# Design review: a minibinder against a TetR family regulator

The starting design was a 63-residue minibinder that laid two helices against a TetR family transcriptional regulator from Alteromonadaceae. All structures here were computed, and every effect on binding reflects a calculated interface score rather than an experiment.

Target sequence: MKYAESEVIEKATTLFWQKGFQAAGMRDIQQALDMRPGSIYARFKSKEGLFQLVVEKYVTNSQEKLSIVINADCPLDALRAFFVSELINPEEMRFQRQCLLIKSITELEMLGENGKQSVLDGMSTLKACFKSIVEKAVQTNSLPTSTPVDKAADWLQNQFVGLRTFALMQSDDHAIETMIDKVLIDLKTSWPE

Starting binder sequence: HRFRAEDLDEDVKELVRKAQEKVREISKTSDGKDSRKKIEEVFREYRREQRELRRKALRAAER

Predicted structure:
């Protein structure tokens, strides 16, 4: 029986999310995937090749969740619910609160050119999702027409990444929820020129 | 052929469509704080269903 590719990629995702690209050795990969080195190389060509597939799947999964927000008639309420579901989930491990792409950026020098590009493209793709949410919020009058959409998308992505990183240390869900509400309040206010 | 990546992706797309529809309906029929809690439950349900799909795919691959 062959391994299902989606199962293999999800196991690798967990490994890289937990350890990072550099610290995940071939033995870790063999154990996580339950595969011999020869089989790993035959299918993925390298550790970096496997990592690229992991990044692509992570981005696709994130896009799928964010598309629920983008298509909402009340996009800021849906965005709040998305943040809460991502940051306040008792069924997930703490390391899953952190953004895999941000974790990978700290290791960019250890990646080849293709791995670097996959991480950067993933960040741009997720920014585009936040930009679409801001655009929808302007269209539905949840944000002013004066909202600088591109800057707000960058800022919103930065705030979410920061909350994910902070949540690694924060055990008080009420504190996290308060910070989410502050982000949404600040999104509605005036922007510096 | 027996690789189920395409099957899992299509099933996940259906879960996304169902979640989008639920959020849209809540937005039309609920207000304020009530709609926020209902939408949170939609995301929590989506995560549970996606986890269940992964478990089903794993069992199918083991056959």

At the centre, binder Phe43 sat among target Ile68, Val69, Ala81, Phe82 and Ser85, while binder Ala19 and Tyr46 also covered target Ile68. Around them, binder Arg36, Glu40, Arg47 and Arg54 formed salt bridges with the target. Each variant was built on, and compared with, the working design, meaning the best one so far.

## The rim of the central patch

Changing binder arginine 47 to lysine was predicted to strengthen binding. Lysine kept the salt bridges to target Glu86 and Glu92 and the hydrogen bond to the backbone of target Ser85, giving up only packing on that serine. These contacts did not explain the gain. Lys47 was carried forward.

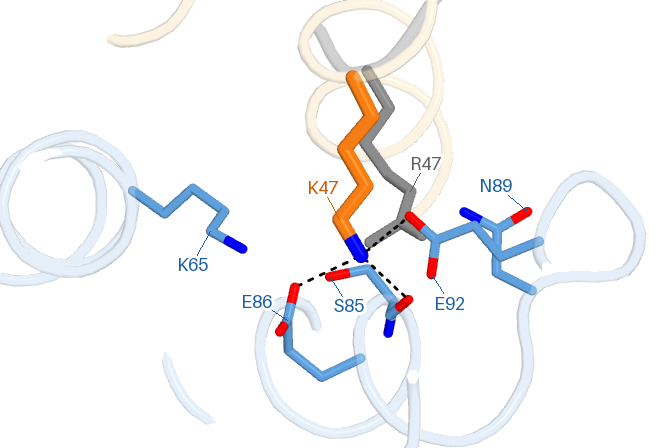
Arginine 47 (gray) to lysine (orange), with target Lys65, Ser85, Glu86 and Glu92 in blue. Here and below, any dashes link polar atoms that lie close in one sampled model; the text goes by what most predictions agree on, which may be fewer bonds.

The substitution of valine 16 to methionine ranked worse. Both side chains rested on target Glu64, so the extra length found no new partner, and binder Gln20 shifted its hydrogen bond from the backbone of target Ser67 to the side chain. A compact residue may fit here more easily.

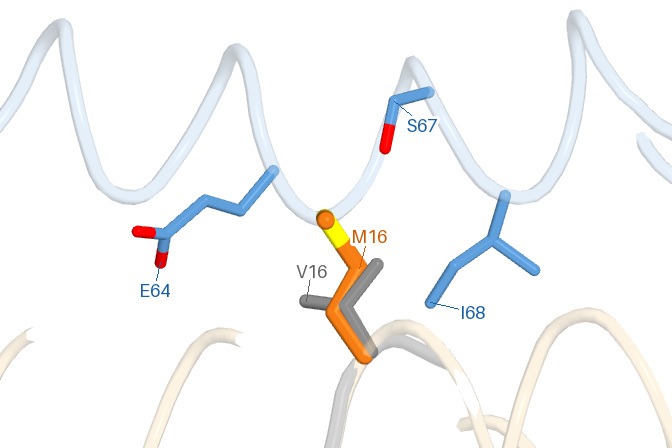
Valine 16 to methionine, beside target Glu64, Ser67 and Ile68.

Together, glutamine 20 to lysine and glutamate 40 to valine were superior by the score. Lys20 lay along target Ser67, Ile68 and Asn71 without glutamine's hydrogen bond. Val40 gave up a salt bridge to target Arg80, but removed a negative charge near target Glu177 and offered target Ala81 and Val84 a nonpolar partner. Binder Arg24 also gained a salt bridge to target Asp73. Either substitution could have supplied the benefit, and both were kept.

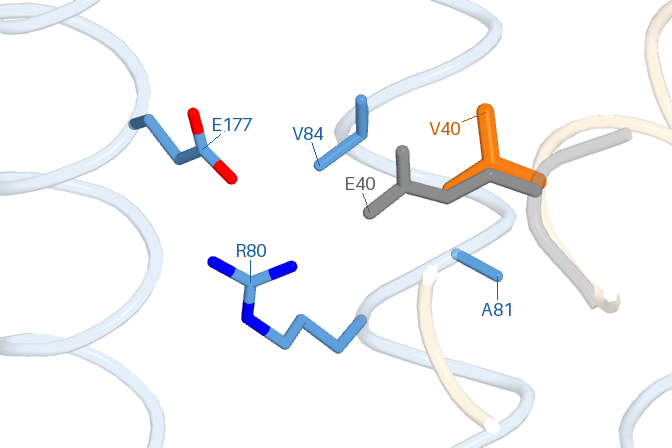
Glutamate 40 to valine, with target Arg80, Ala81, Val84 and Glu177.

A variant combining valine 23 to isoleucine with arginine 51 to serine was predicted to bind worse. Isoleucine only grazed target Ile68 and Ala72, as valine had, while serine lost a marginal contact with target Glu91. The cost may have been indirect, since the links from binder Arg24 to target Asp73 and binder Gln50 to target Glu64 disappeared.

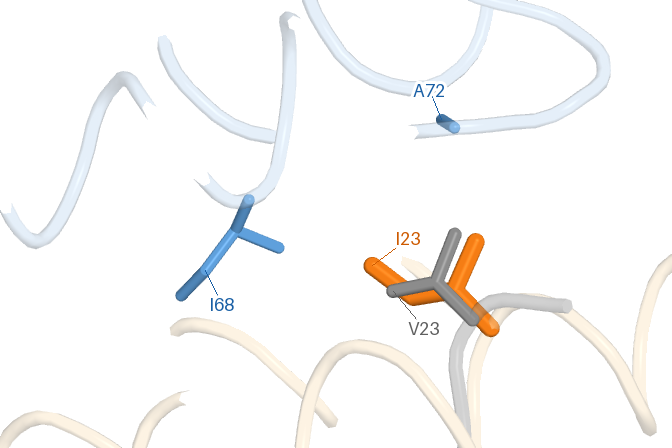
Valine 23 to isoleucine, near target Ile68 and Ala72.

## The middle of the second helix

With phenylalanine 43 to arginine and tyrosine 46 to tryptophan, the design ranked far worse. Phe43 had filled the hydrophobic patch, and Tyr46 had lain against target Lys65 and Ile68 while hydrogen bonding to target Glu64. The variant could not be placed reliably. Burying a charge was a likely cause, although tryptophan's bulk may have contributed.

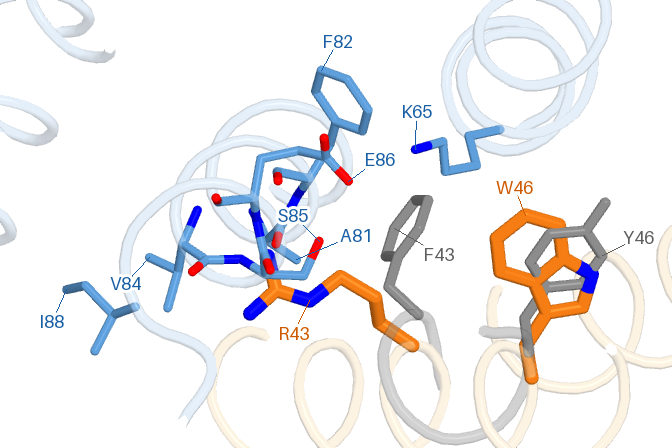
Phenylalanine 43 to arginine and tyrosine 46 to tryptophan, overlaid on the earlier pose near target Lys65, Ala81, Phe82 and Ser85.

Pairing lysine 47 to tyrosine with arginine 54 to histidine was predicted to be deleterious. Tyrosine hydrogen bonded to target Ser85 and Glu86 and reached target Met93 and Gln96, but lysine's salt bridges were gone. Histidine lost arginine's bonds to target Glu10 and Asn61. The added packing apparently could not make up for the lost charge pairing.

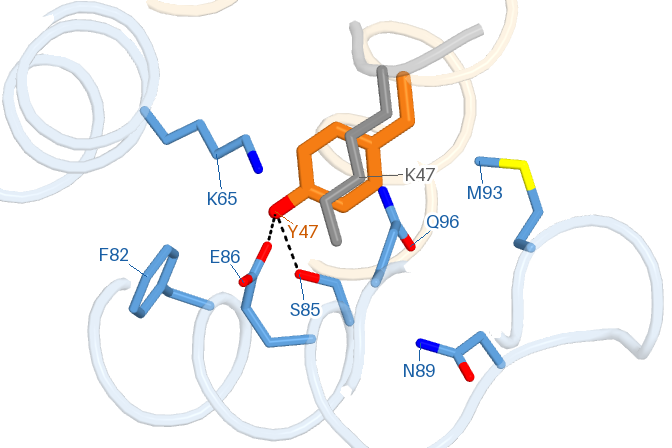
Lysine 47 to tyrosine, among target Lys65, Ser85, Glu86, Met93 and Gln96.

## The helix ends and the N-terminal loop

Arginine 24 to tyrosine, made with alanine 61 to aspartate, was inferior by the score. Tyrosine merely leaned on target Asp73, where arginine had formed a salt bridge and also bonded to the backbone of target Asn71. Aspartate loosened the contact with target Ala4. Either loss could have mattered.

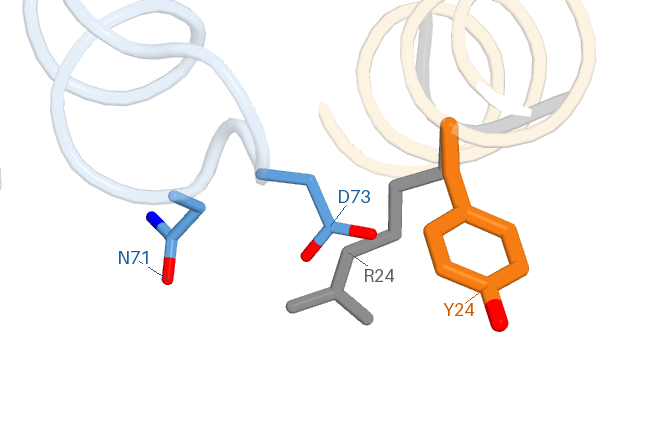
Arginine 24 to tyrosine, beside target Asn71 and Asp73.

On its own, arginine 54 to phenylalanine was predicted to be neutral. The ring packed against target Ser6, Glu10 and Lys57, replacing the salt bridge to Glu10 and a hydrogen bond to target Asn61. New packing and relief from repulsion by target Lys57 plausibly balanced those losses. Arg54 stayed in the working design.

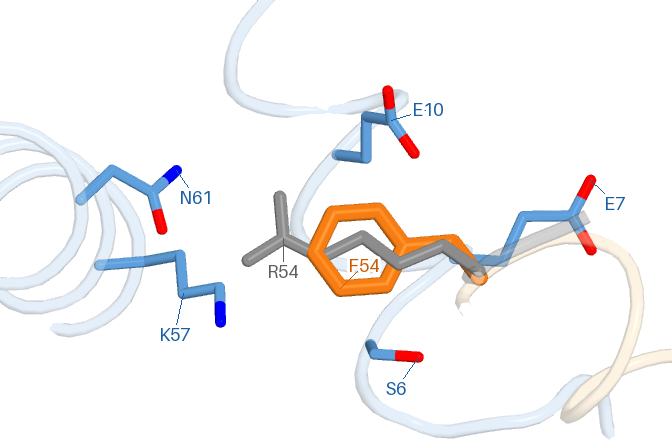
Arginine 54 to phenylalanine, with target Ser6, Glu10, Lys57 and Asn61.

Introducing arginine 4 to leucine and serine 27 to valine was predicted to weaken binding. Leucine lost a faint contact with target Lys2, valine settled onto target Cys74, and binder Arg36 approached the like-charged target Arg80. None of these shifts clearly accounted for the result.

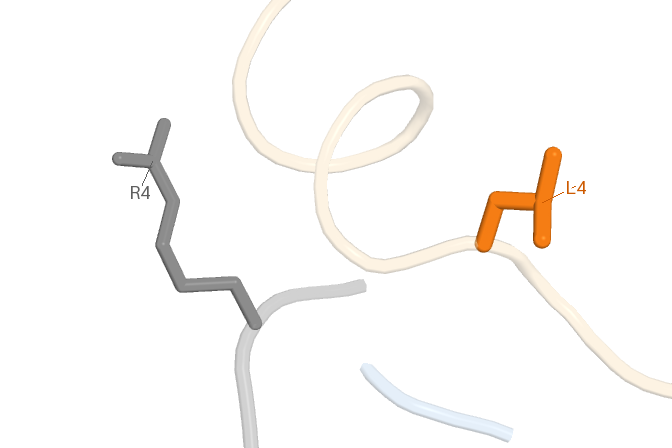
Arginine 4 to leucine, with the earlier binder overlaid on the new pose and no target residue close enough to draw.

The ranking was essentially unchanged by arginine 2 to glutamate plus arginine 4 to threonine. Neither new residue held a target contact, and only Arg4 had brushed target Lys2 before, suggesting that these loop positions contributed little. Neither substitution was adopted.

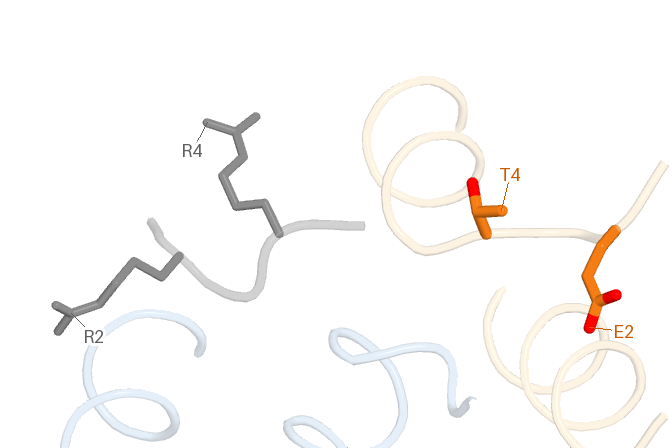
Arginine 2 to glutamate and arginine 4 to threonine, with the earlier binder overlaid on the new pose and no target residue in range.

## The glutamates facing the second helix

Combining lysine 47 to alanine with glutamine 50 to isoleucine gave a variant predicted to bind far worse. Alanine lost the salt bridges to target Glu86 and Glu92 and the bond to the backbone of target Ser85. Isoleucine lost glutamine's hydrogen bond to target Glu64. Stripping these polar contacts without replacement probably caused the drop, though the two effects were not separated.

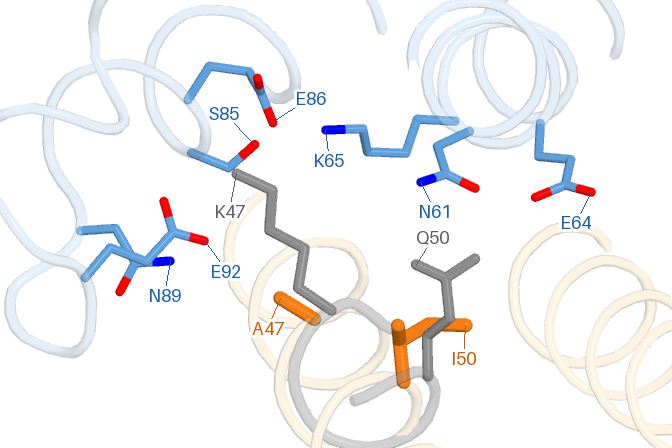
Lysine 47 to alanine and glutamine 50 to isoleucine, with target Glu64, Ser85, Glu86 and Glu92.

## The target's N-terminus and the opposite edge

Arginine 4 to histidine with alanine 57 to asparagine ranked about the same as the working design and was not kept. Histidine made no lasting contact, and asparagine rested on target Tyr3 as alanine had. The salt bridge from binder Arg24 to target Asp73 vanished, suggesting that it was dispensable.

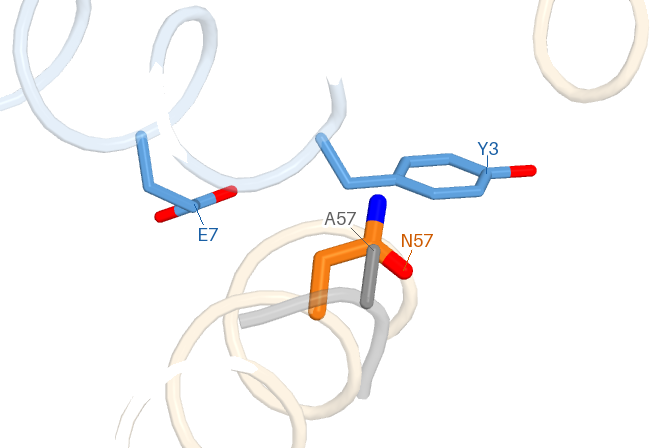
Alanine 57 to asparagine, near target Tyr3 and Glu7.

Leucine 8 to tyrosine and serine 35 to arginine were jointly predicted to be beneficial. Tyr8 retained leucine's packing on target Tyr3, reached target Ser6 and made a backbone-to-backbone hydrogen bond with target Met1, which binder Asp9 now engaged too. Where serine had lacked a partner, Arg35 lay against target Cys74 and paired with target Asp77. The longer side chains appeared to extend the interface at both ends, and both entered the working design.

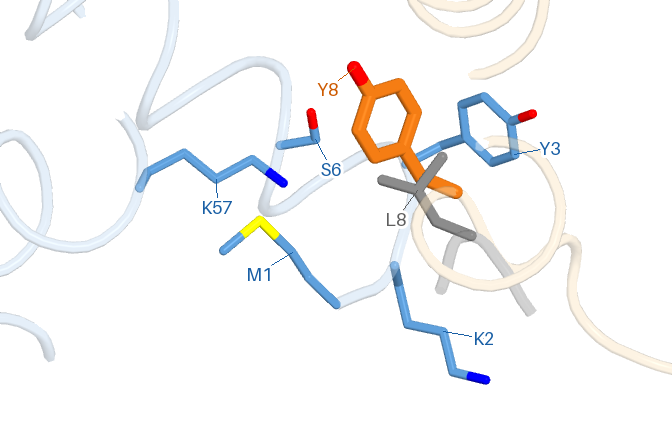
Leucine 8 to tyrosine, with target Met1, Tyr3 and Ser6.

## Along the faces of both helices

Valine 16 to methionine, this time with lysine 47 to arginine, ranked worse. Methionine again met only target Glu64, while arginine added contacts with target Ser85, Glu86 and Glu92. The richer contacts did not explain the outcome, but it agreed with the earlier single substitutions, which had favored valine and lysine.

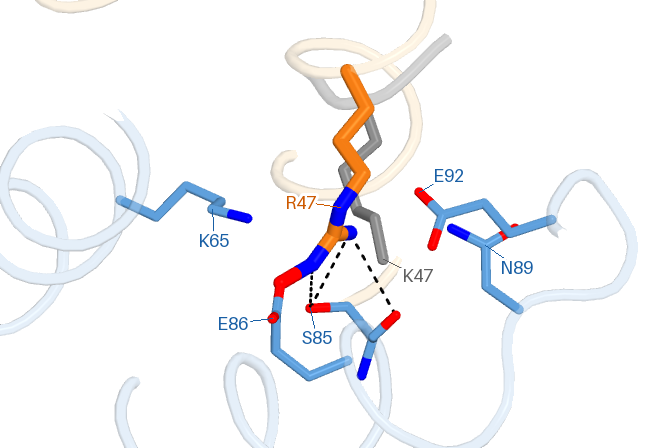
Lysine 47 to arginine, beside target Lys65, Ser85, Glu86 and Glu92.

A variant carrying isoleucine 39 to glutamine and arginine 54 to leucine was far inferior by the score. Glutamine lost isoleucine's packing on target Asp77 and Ala81, and the binder took a different pose, with position 54 moving from target Glu10 to target Ala81. Because position 54 had earlier tolerated phenylalanine, a polar residue at 39 was the likelier cause, though it was never tested alone.

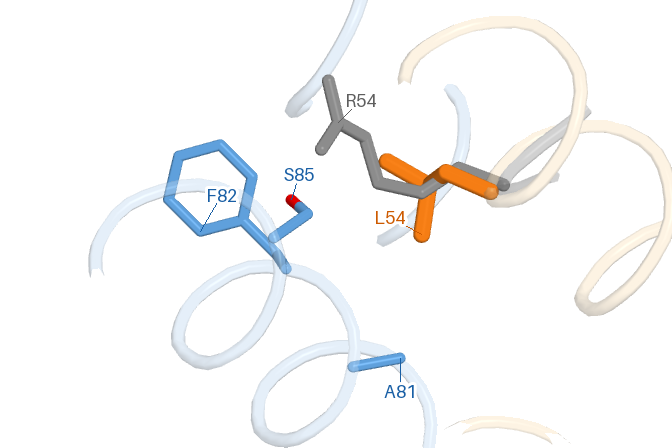
Arginine 54 to leucine, with the earlier binder overlaid on the new pose near target Ala81, Phe82 and Ser85.

Changing valine 12 to leucine had no appreciable predicted effect on binding. It exchanged a glancing contact with target Glu64 for one with target Asn61, consistent with a peripheral position. Valine was retained.

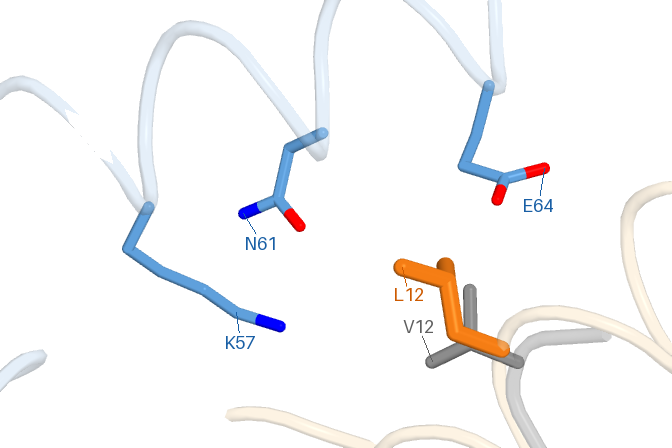
Valine 12 to leucine, near target Lys57, Asn61 and Glu64.

Binding was predicted to weaken with lysine 20 to alanine and leucine 53 to alanine. Ala20 gave up most of lysine's packing along target Ser67, Ile68 and Asn71, and Ala53 lost a light touch on target Tyr3. Binder Tyr8 also came off target Tyr3, and binder Asp9 off target Met1.

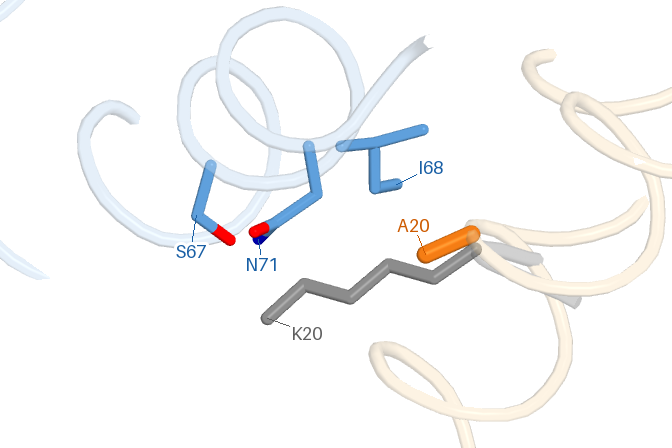
Lysine 20 to alanine, with target Ser67, Ile68 and Asn71.

When lysine 20 to alanine came with leucine 53 to methionine, the variant ranked about level with the working design. Ala20 again made little contact, but Met53 packed against target Tyr3, and the contacts of binder Tyr8 and Asp9 survived. The two Ala20 variants differed only at 53, so methionine was preferable to alanine there, perhaps because it supported the target's N-terminus. The pair was not adopted.

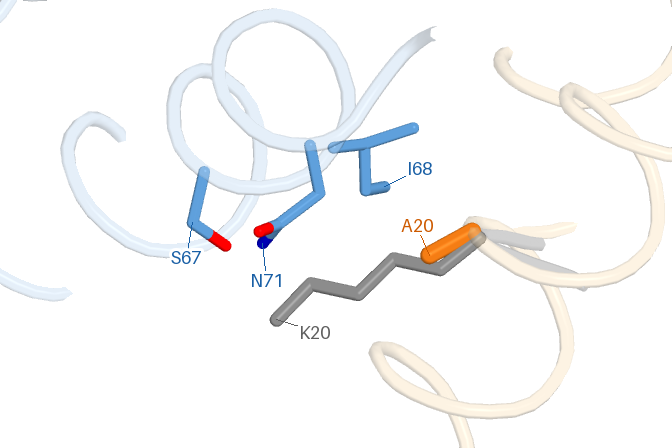
Lysine 20 to alanine in this variant, beside target Ser67, Ile68 and Asn71.

## The interface as a whole

The best design carried leucine 8 to tyrosine, glutamine 20 to lysine, serine 35 to arginine, glutamate 40 to valine and arginine 47 to lysine. It ranked far better than the starting design, and its interface was modelled with confidence.

Final binder sequence: HRFRAEDYDEDVKELVRKAKEKVREISKTSDGKDRRKKIVEVFREYKREQRELRRKALRAAER

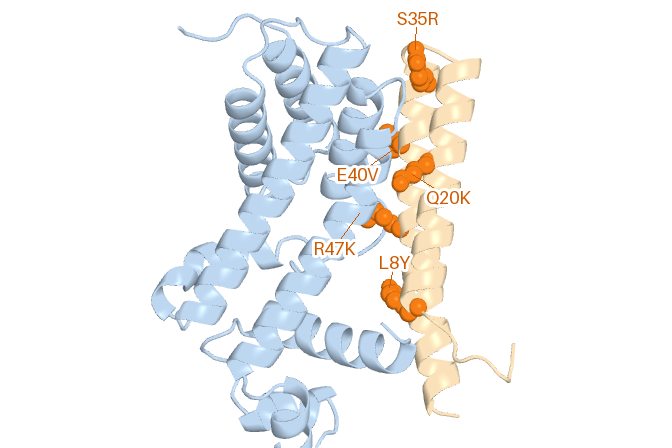
The final complex, with the target pale blue, the binder pale orange and the side chains that differ from the start as orange spheres.

The predictions favored a nonpolar core over target Ile68, Val69, Ala81, Phe82 and Val84, supplied by binder Phe43 with Ile39, Val40 and Tyr46 around it. Beside that core they favored a positive residue at binder position 47 facing target Glu86, with lysine ahead of arginine, and compact valine over methionine at 16. At the binder's edges, an aromatic residue at 8 and a positive one at 35 helped as a pair, as did lysine at 20 with valine at 40. Binder positions 2, 4, 12, 54 and 57 each tolerated some change.

The changes to avoid, by these predictions, were charged or polar residues at binder positions 43 and 39, removal of the polar contacts at 47 and 50, and shortening 20 and 53 together. Each of these warnings rested on paired substitutions, so the cost of any one change remained an inference.